Q: Which surface of the target does this minibinder cover? The target is adenylate kinase from Alphaproteobacteria.

Target sequence: MNLILLGPPGCGKGTQATYIVEKYDYVQLSTGDMLREAIKNNTPTGKIVKNVLASGKLVDNELIIQIMKEKIEETATSPGRIFDGFPRTLAQAESLNALLSQNNLSINLLIELVVDQEELFERITKRASESDSVRDDDNADVLRKRLDVYNKETRPIIAFYEKDFFVNKIDGMQDISTVNKLIDKLIENNTKH

Starting binder: SKEKEALYDHLLIIIDDNEKALEENFEIIKTAGGEERRMAQARIRGAFRSLKSALEQIYALEQ

Modelled complex:
């Protein structure tokens, strides 16, 4: 099972990814974690990443794709994978599909956690204010900018996959257990019993 | 350009990491007290500063 999990900031995406990992023994794949793991484990690609960063350069998309390829092969015996924060661009989506196809795999499920953006904004601002951590005006502006970036980033990805798949939308404003049950149905319906 | 694409991807990774930090530390705040709570509050402030910086850079790239 190869699952893409999408959702705006504060939607509970991380909570749901953790649930899926623990219940179904899936592997969560995020770009940042994969880069850090490759460096820590001193893999051939990790050595390259380390040298690029030591030279004051940024990791390019080709190197990110190489790490993703290695993780797909490394996790061949896993019951499933959660792609979290990847793909974020059309080029990455095309590359991911090509990599999976080379291994006789495909994306089986795409879940978008959808939210009422104003309600989500109010929840996050309230939590930040109650924590006495950040000023309300600064929080508001940061969150609005982040939601704007999320919408611009995510719309092309959804359109790319909707050509070939049904994108499953789940109301992320529901309680955690209700969202868990909906995700269970989707996973079980896309996995043979 | 490749340099702009690499910077854009880097900034998105920073954003993703700091959103995860916000989510984790907002959960800690629900129940934590004392030093644990103070550390979580500091992580939340740091995460918002990092998000703000990364988002400003993304908007500059889109110019």
């Amino acid at each position: 099972m190869n699952l893409i999990l999408l959702g705006p900031p504060g939607c509970g995406k991380g909570t749901q990814a953790t649930y899926i990992v623990e219940k179904y023994d899936y592997v969560q794949l995020s770009t940042g974690d994969m880069l850090r793991e490759a460096i820590k484990n001193n893999t051939p690609t990790g050595k390259i990443v380390k040298n690029v960063l030591a030279s004051g350069k940024l990791v390019d998309n080709e190197l990110i794709i190489q790490i993703m390829k290695e993780k797909i092969e490394e996790t061949a015996t896993s019951p499933g994978r959660i792609f979290d924060g990847f793909p974020r661009t059309l080029a990455q989506a095309e590359s991911l599909n090509a990599l999976l196809s080379q291994n006789n795999l495909s994306i089986n499920l795409l879940i978008e956690l959808v939210v009422d953006q104003e309600e989500l904004f109010e929840r996050i601002t309230k939590r930040a204010s109650e924590s006495d951590s950040v000023r309300d005006d600064d929080n508001a502006d940061v969150l609005r900018k982040r939601l704007d970036v999320y919408n611009k980033e995510t719309r092309p990805i959804i359109a790319f996959y909707e050509k070939d798949f049904f994108v499953n939308k789940i109301d992320g404003m529901q309680d955690i257990s209700t969202v868990n049950k909906l995700i269970d149905k989707l996973i079980e319906n896309n996995t043979k019993h | 350009s490749k340099e702009k694409e690499a910077l854009y991807d880097h900034l998105l990774i920073i954003i993703d990491d700091n959103e995860k930090a916000l989510e984790e530390n907002f959960e800690i705040i629900k129940t934590a007290g004392g030093e644990e709570r103070r550390m979580a509050q500091a992580r939340i402030r740091g995460a918002f500063r990092s998000l703000k910086s990364a988002l400003e850079q993304i908007y500059a790239l889109e110019q």

A: The binder's two helices lie across several target loops and helices, a surface that mixes arginines with small hydrophobic patches. All structures and outcomes here are computed predictions, and none is a laboratory measurement. Each candidate adds binder mutations to the best design so far, called the template, and is compared with it.

Q: What happens with L7W, I29N and L55F?

A: The modelled interface deteriorates. In the template, L7 rests on target L58, I29 grazes target S131, and L55 lies against target V142, K145, R146 and V149. Larger rings may fit poorly, but the candidate has no reliable pose to show which mutation matters.

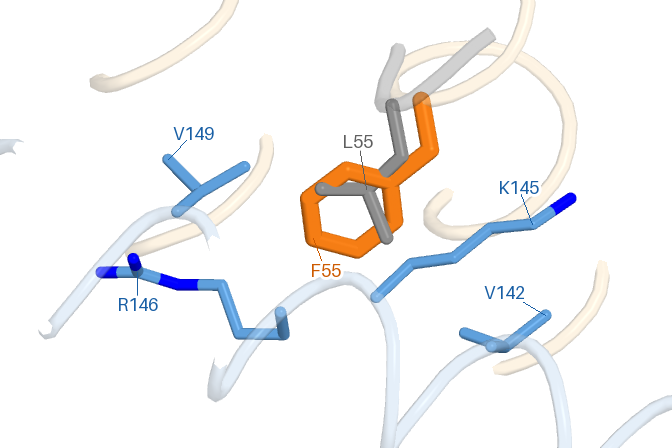
L55F is shown by target V142, K145, R146 and V149, with the old side chain gray, the new one orange and target residues blue. Each close-up shows one of several predicted models, with close polar atoms joined by dashes; the discussion ignores those that don't recur across predictions.

Q: How about K2N, H10W and K52I?

A: This candidate scores far below the template. Beforehand, K2 forms a salt bridge with target E62, H10 touches target L58, and K52 leans on target V142. Afterwards the binder cannot be placed confidently, so the cause stays open.

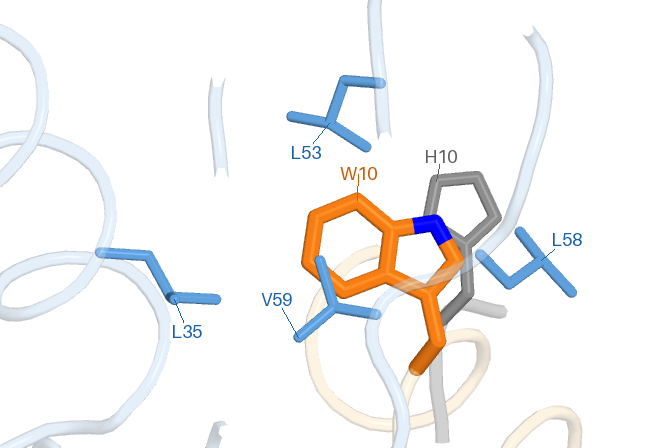
H10W is shown with target L35, L53, L58 and V59.

Q: And E19L with L51W, one on each helix?

A: The predicted effect is strongly negative. The template's E19 touches target P9 and pairs with target R146, while L51 meets target V142. Leucine cannot keep that salt bridge and tryptophan may crowd its neighbours, though no dependable pose confirms either explanation.

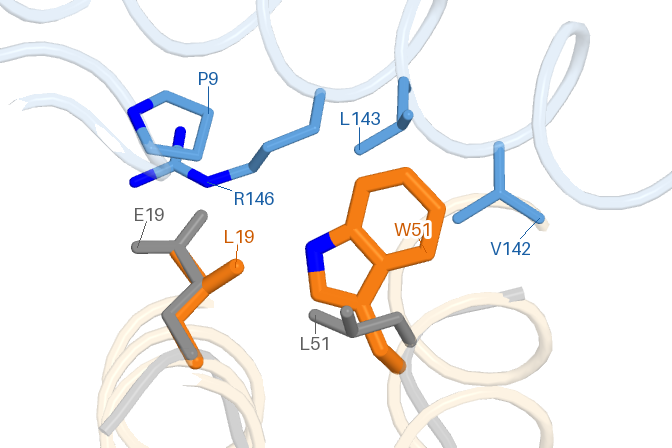
E19L and L51W are laid onto the template's pose beside target P9, V142, L143 and R146.

Q: What does F48W do alone?

A: It scores level with the template and is not kept. On the second helix, F48 nestles among target A128, V134, N139, V142 and L143. Tryptophan retains all but A128, suggesting that this patch accepts a larger aromatic ring without rewarding it.

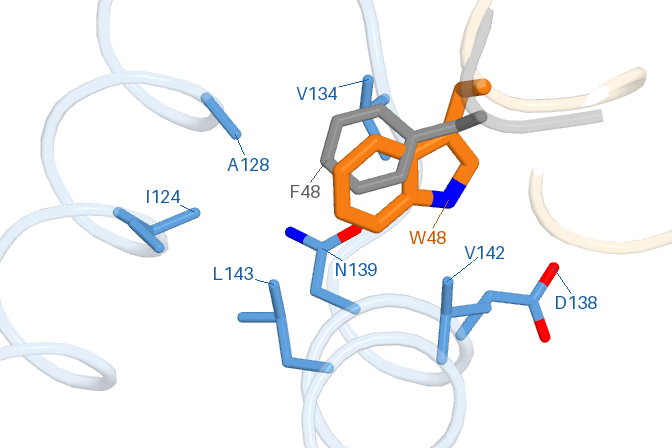
F48W is shown among target A128, V134, N139, V142 and L143.

Q: What about the charge reversal K2E?

A: The predicted effect is neutral. The salt bridge to target E62 disappears and the glutamate finds no steady partner, so that pairing at the binder's tip seems to contribute little.

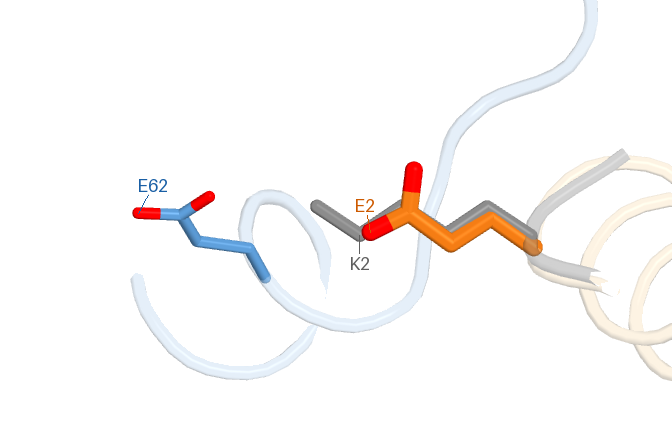
K2E is shown beside target E62.

Q: How do K2I, R45H and L55Y fare?

A: They score below the template, with no trustworthy pose. They replace K2's salt bridge, R45's packing on target S133 and V134, and L55's fit along the target helix bearing V149. An aromatic at binder position 55 again accompanies a loss, but is not isolated.

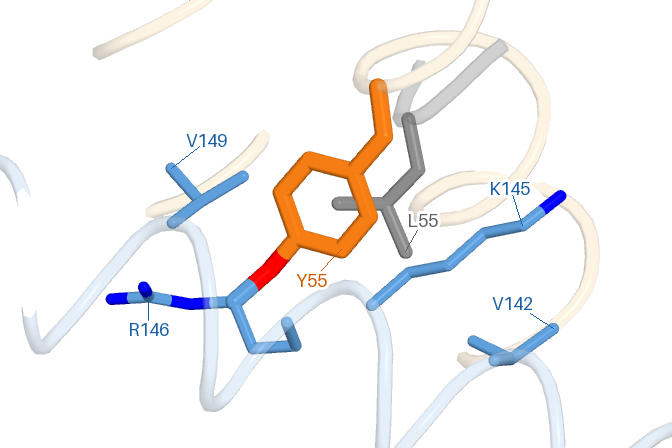
L55Y is shown against target V142, K145, R146 and V149.

Q: And D17L, in the first helix?

A: The modelled interface holds steady, and the starting design remains the template. A salt bridge with target R36 gives way to packing on target G32 and R36, while binder I13 shifts from target T31 to V59 and I64. These gains and losses may cancel.

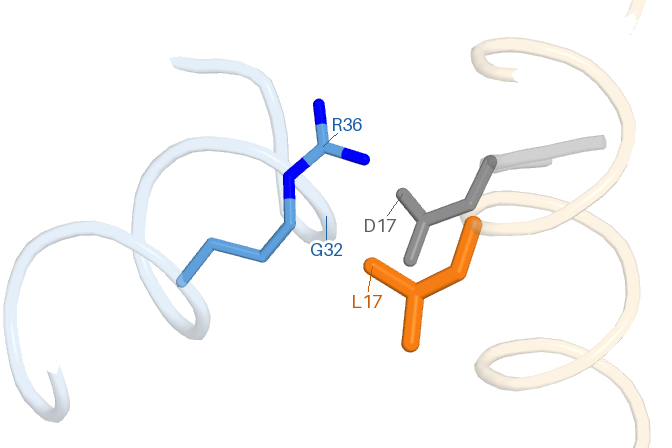
D17L is shown with target G32 and R36.

Q: What about D9L, on the same helix?

A: The modelled interface improves greatly, and this candidate becomes the template. Aspartate only skims target N61, I64, T89 and Q92, whereas leucine settles against N61 and I64. The likely benefit is replacing a poorly paired charge with a side chain that can cover the hydrophobic I64.

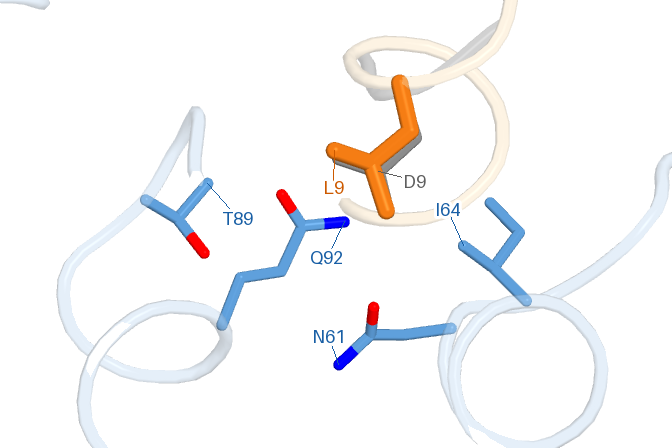
D9L is shown among target N61, I64, T89 and Q92.

Q: What follows from E5H, L9T and H10M?

A: The predicted effect is negative. H5 keeps the contact with target N61, and M10 reaches target V59 as well as L58, but T9 merely brushes target I64 and Q92. Threonine may be too short to replace leucine's packing, although the mutations are not separated.

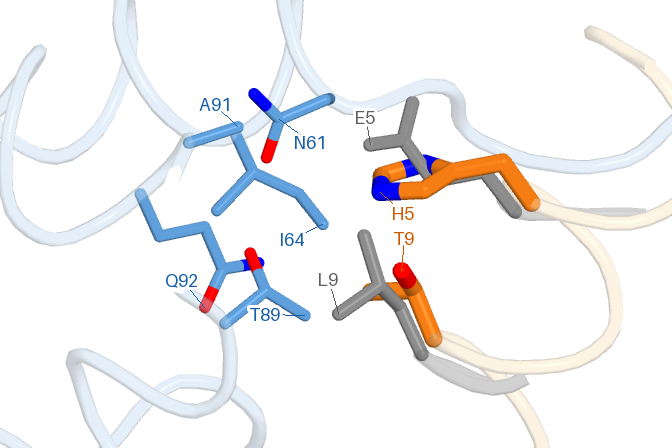
L9T and E5H are shown with target N61, I64, T89, A91 and Q92.

Q: And Y8H with L12E?

A: This candidate roughly ties with the template and is set aside. Binder position 8 loses its packing on target T89. E12 keeps leucine's contact with target R88 and adds a salt bridge to it, but sits near target E153, whose like charge may offset the gain.

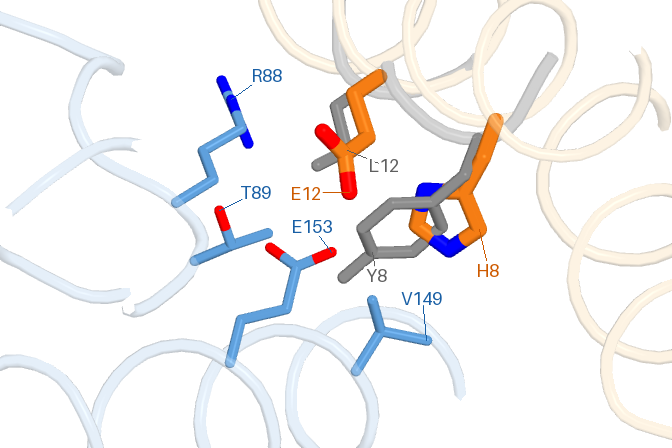
L12E and Y8H are shown with target R88, T89, V149 and E153.

Q: How about K2E, L9N and E36D?

A: The modelled interface deteriorates. Binder positions 2 and 36 have no lasting target contact before or after, which points tentatively to L9N. Asparagine touches target I64 and hydrogen-bonds to target Q92, but loses leucine's packing on target N61.

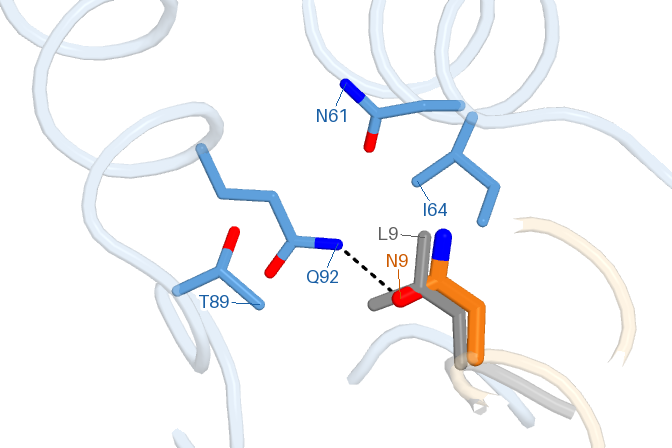
L9N is shown among target N61, I64, T89 and Q92.

Q: What do I13L, E23K and F26I do?

A: They score far below the template, leaving the pose uncertain. In the template, I13 sits on target T31, E23 grazes target G12, and F26 covers target R127 and A128. Altered packing or the reversed charge could be responsible.

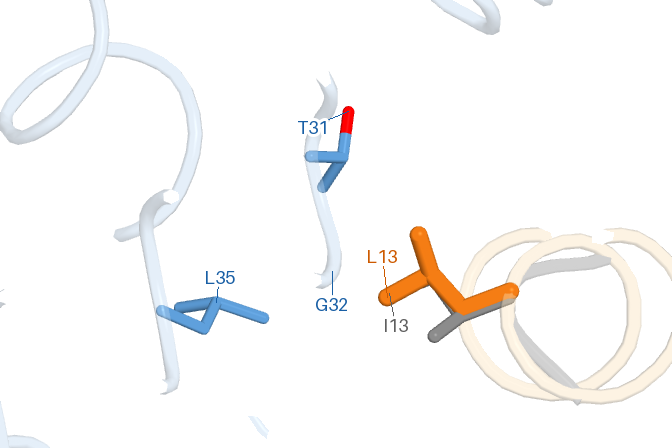
I13L is laid onto the template's pose by target T31, G32 and L35.

Q: And E19D with L51M?

A: The predicted effect is positive, and both enter the template. The shorter D19 lets go of target P9 but keeps the salt bridge to target R146. Where L51 now hardly reaches target V142, methionine lies against both V142 and R146. Its flexible chain may fill that space better, though neither mutation is tested alone.

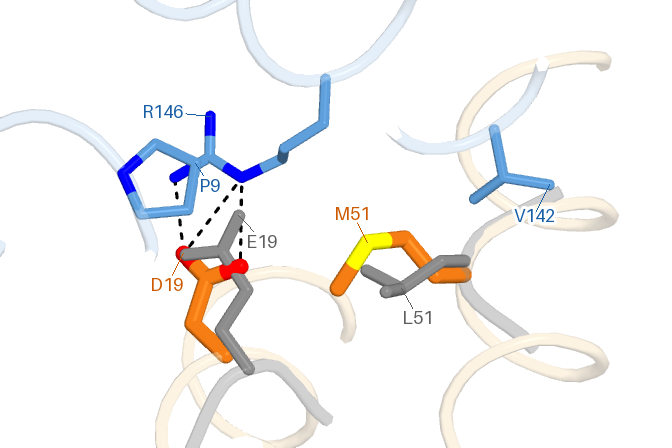
E19D and L51M are shown with target P9, V142 and R146.

Q: What about L9Q, I15L and E23N?

A: This candidate scores above the template and replaces it. Q9 keeps contact with target I64 and trades packing on target N61 for a hydrogen bond to Q92. L15 stays on target R146, while N23 gives up a hydrogen bond to target T15. Elsewhere, binder D19 meets target P9 and binder E27 pairs with target R127. Since asparagine at position 9 has the same partners as glutamine, those contacts alone do not explain the gain.

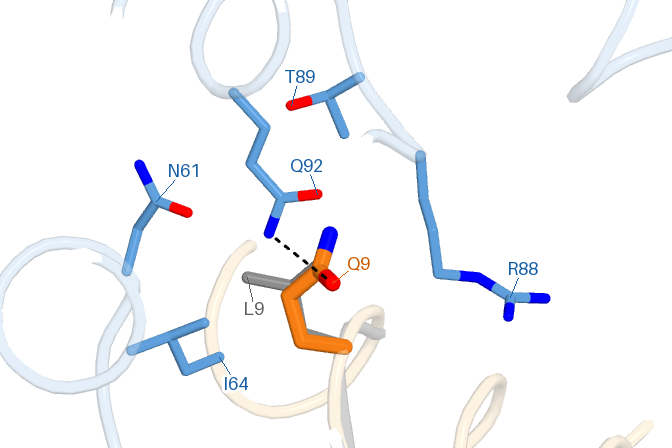
L9Q is shown among target N61, I64, R88, T89 and Q92.

Q: How do L12A and F26Y compare?

A: They score about the same, so the template stands. A12 retains target R88 but loses E153, and binder Y8 picks up both, perhaps compensating. Y26 stays on target R127, without the backbone hydrogen bond or the contact with target A128.

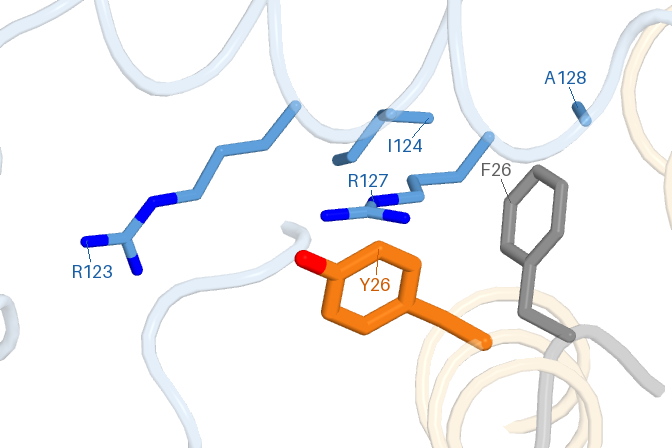
F26Y is shown with target R123, I124, R127 and A128.

Q: And Q9L by itself?

A: The predicted effect is neutral, and Q9 stays. Leucine exchanges the hydrogen bond to target Q92 for packing on target N61, still touching I64. The two residues appear interchangeable here, suggesting that the earlier gain owes more to I15L, E23N or both.

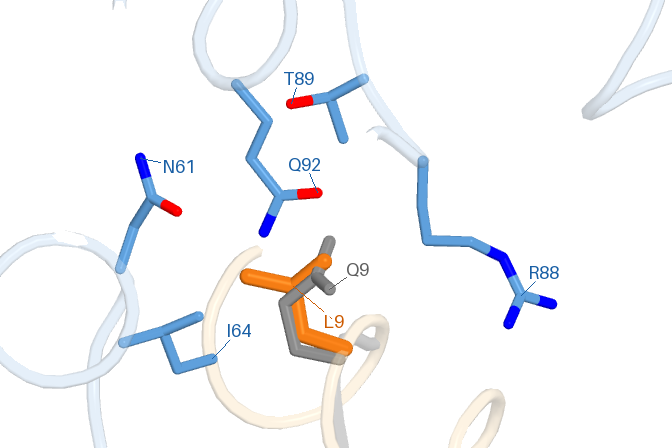
Q9L is shown among target N61, I64, R88, T89 and Q92.

Q: What happens with D19M and F48N?

A: The modelled interface deteriorates sharply. M19 touches target P9 and I124 but cannot form the salt bridge to R146. N48 meets target V134 and hydrogen-bonds to N139, abandoning the ring's packing on V142 and L143. Either loss could account for the drop.

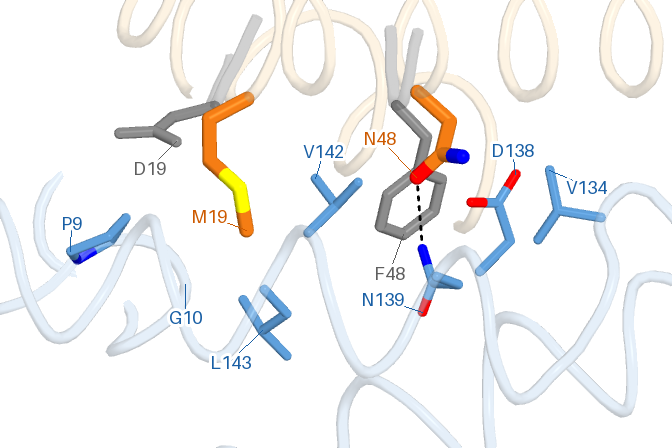
F48N and D19M are shown with target P9, V134, N139, V142 and L143.

Q: Which design is best overall?

A: The template carrying D9Q, I15L, E19D, E23N and L51M scores far above the start, with a confidently predicted interface.

Its sequence is: SKEKEALYQHLLIILDDNDKALNENFEIIKTAGGEERRMAQARIRGAFRSMKSALEQIYALEQ

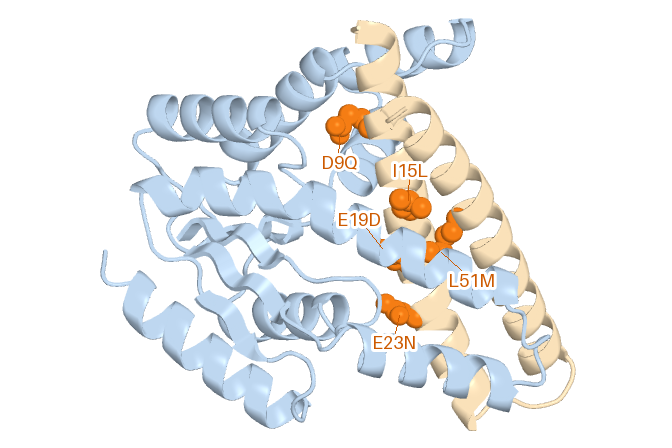
The final complex is shown with the target pale blue, the binder pale orange and side chains that differ from the start as orange spheres.

Q: So what does this target want from a binder?

A: The predictions most clearly favor an uncharged side chain of sufficient reach at binder position 9, leucine or glutamine, against target I64. The favored design also meets the target's arginines with acids: binder D16 pairs with R88 and R146, D19 with R146, and E27 with R127. Binder D17 pairs with target R36, though leucine does about as well there.

Packing supplies much of the rest, with an aromatic at binder position 26 on target R127, another at 48 on target V142 and L143, and binder M51 and L55 along the same target helix. The predictions argue against aspartate at position 9. Less certainly, because the mutations come in groups, they also disfavor threonine or asparagine there, aromatics at 51 or 55, and removing the acid at 19 or the ring at 48.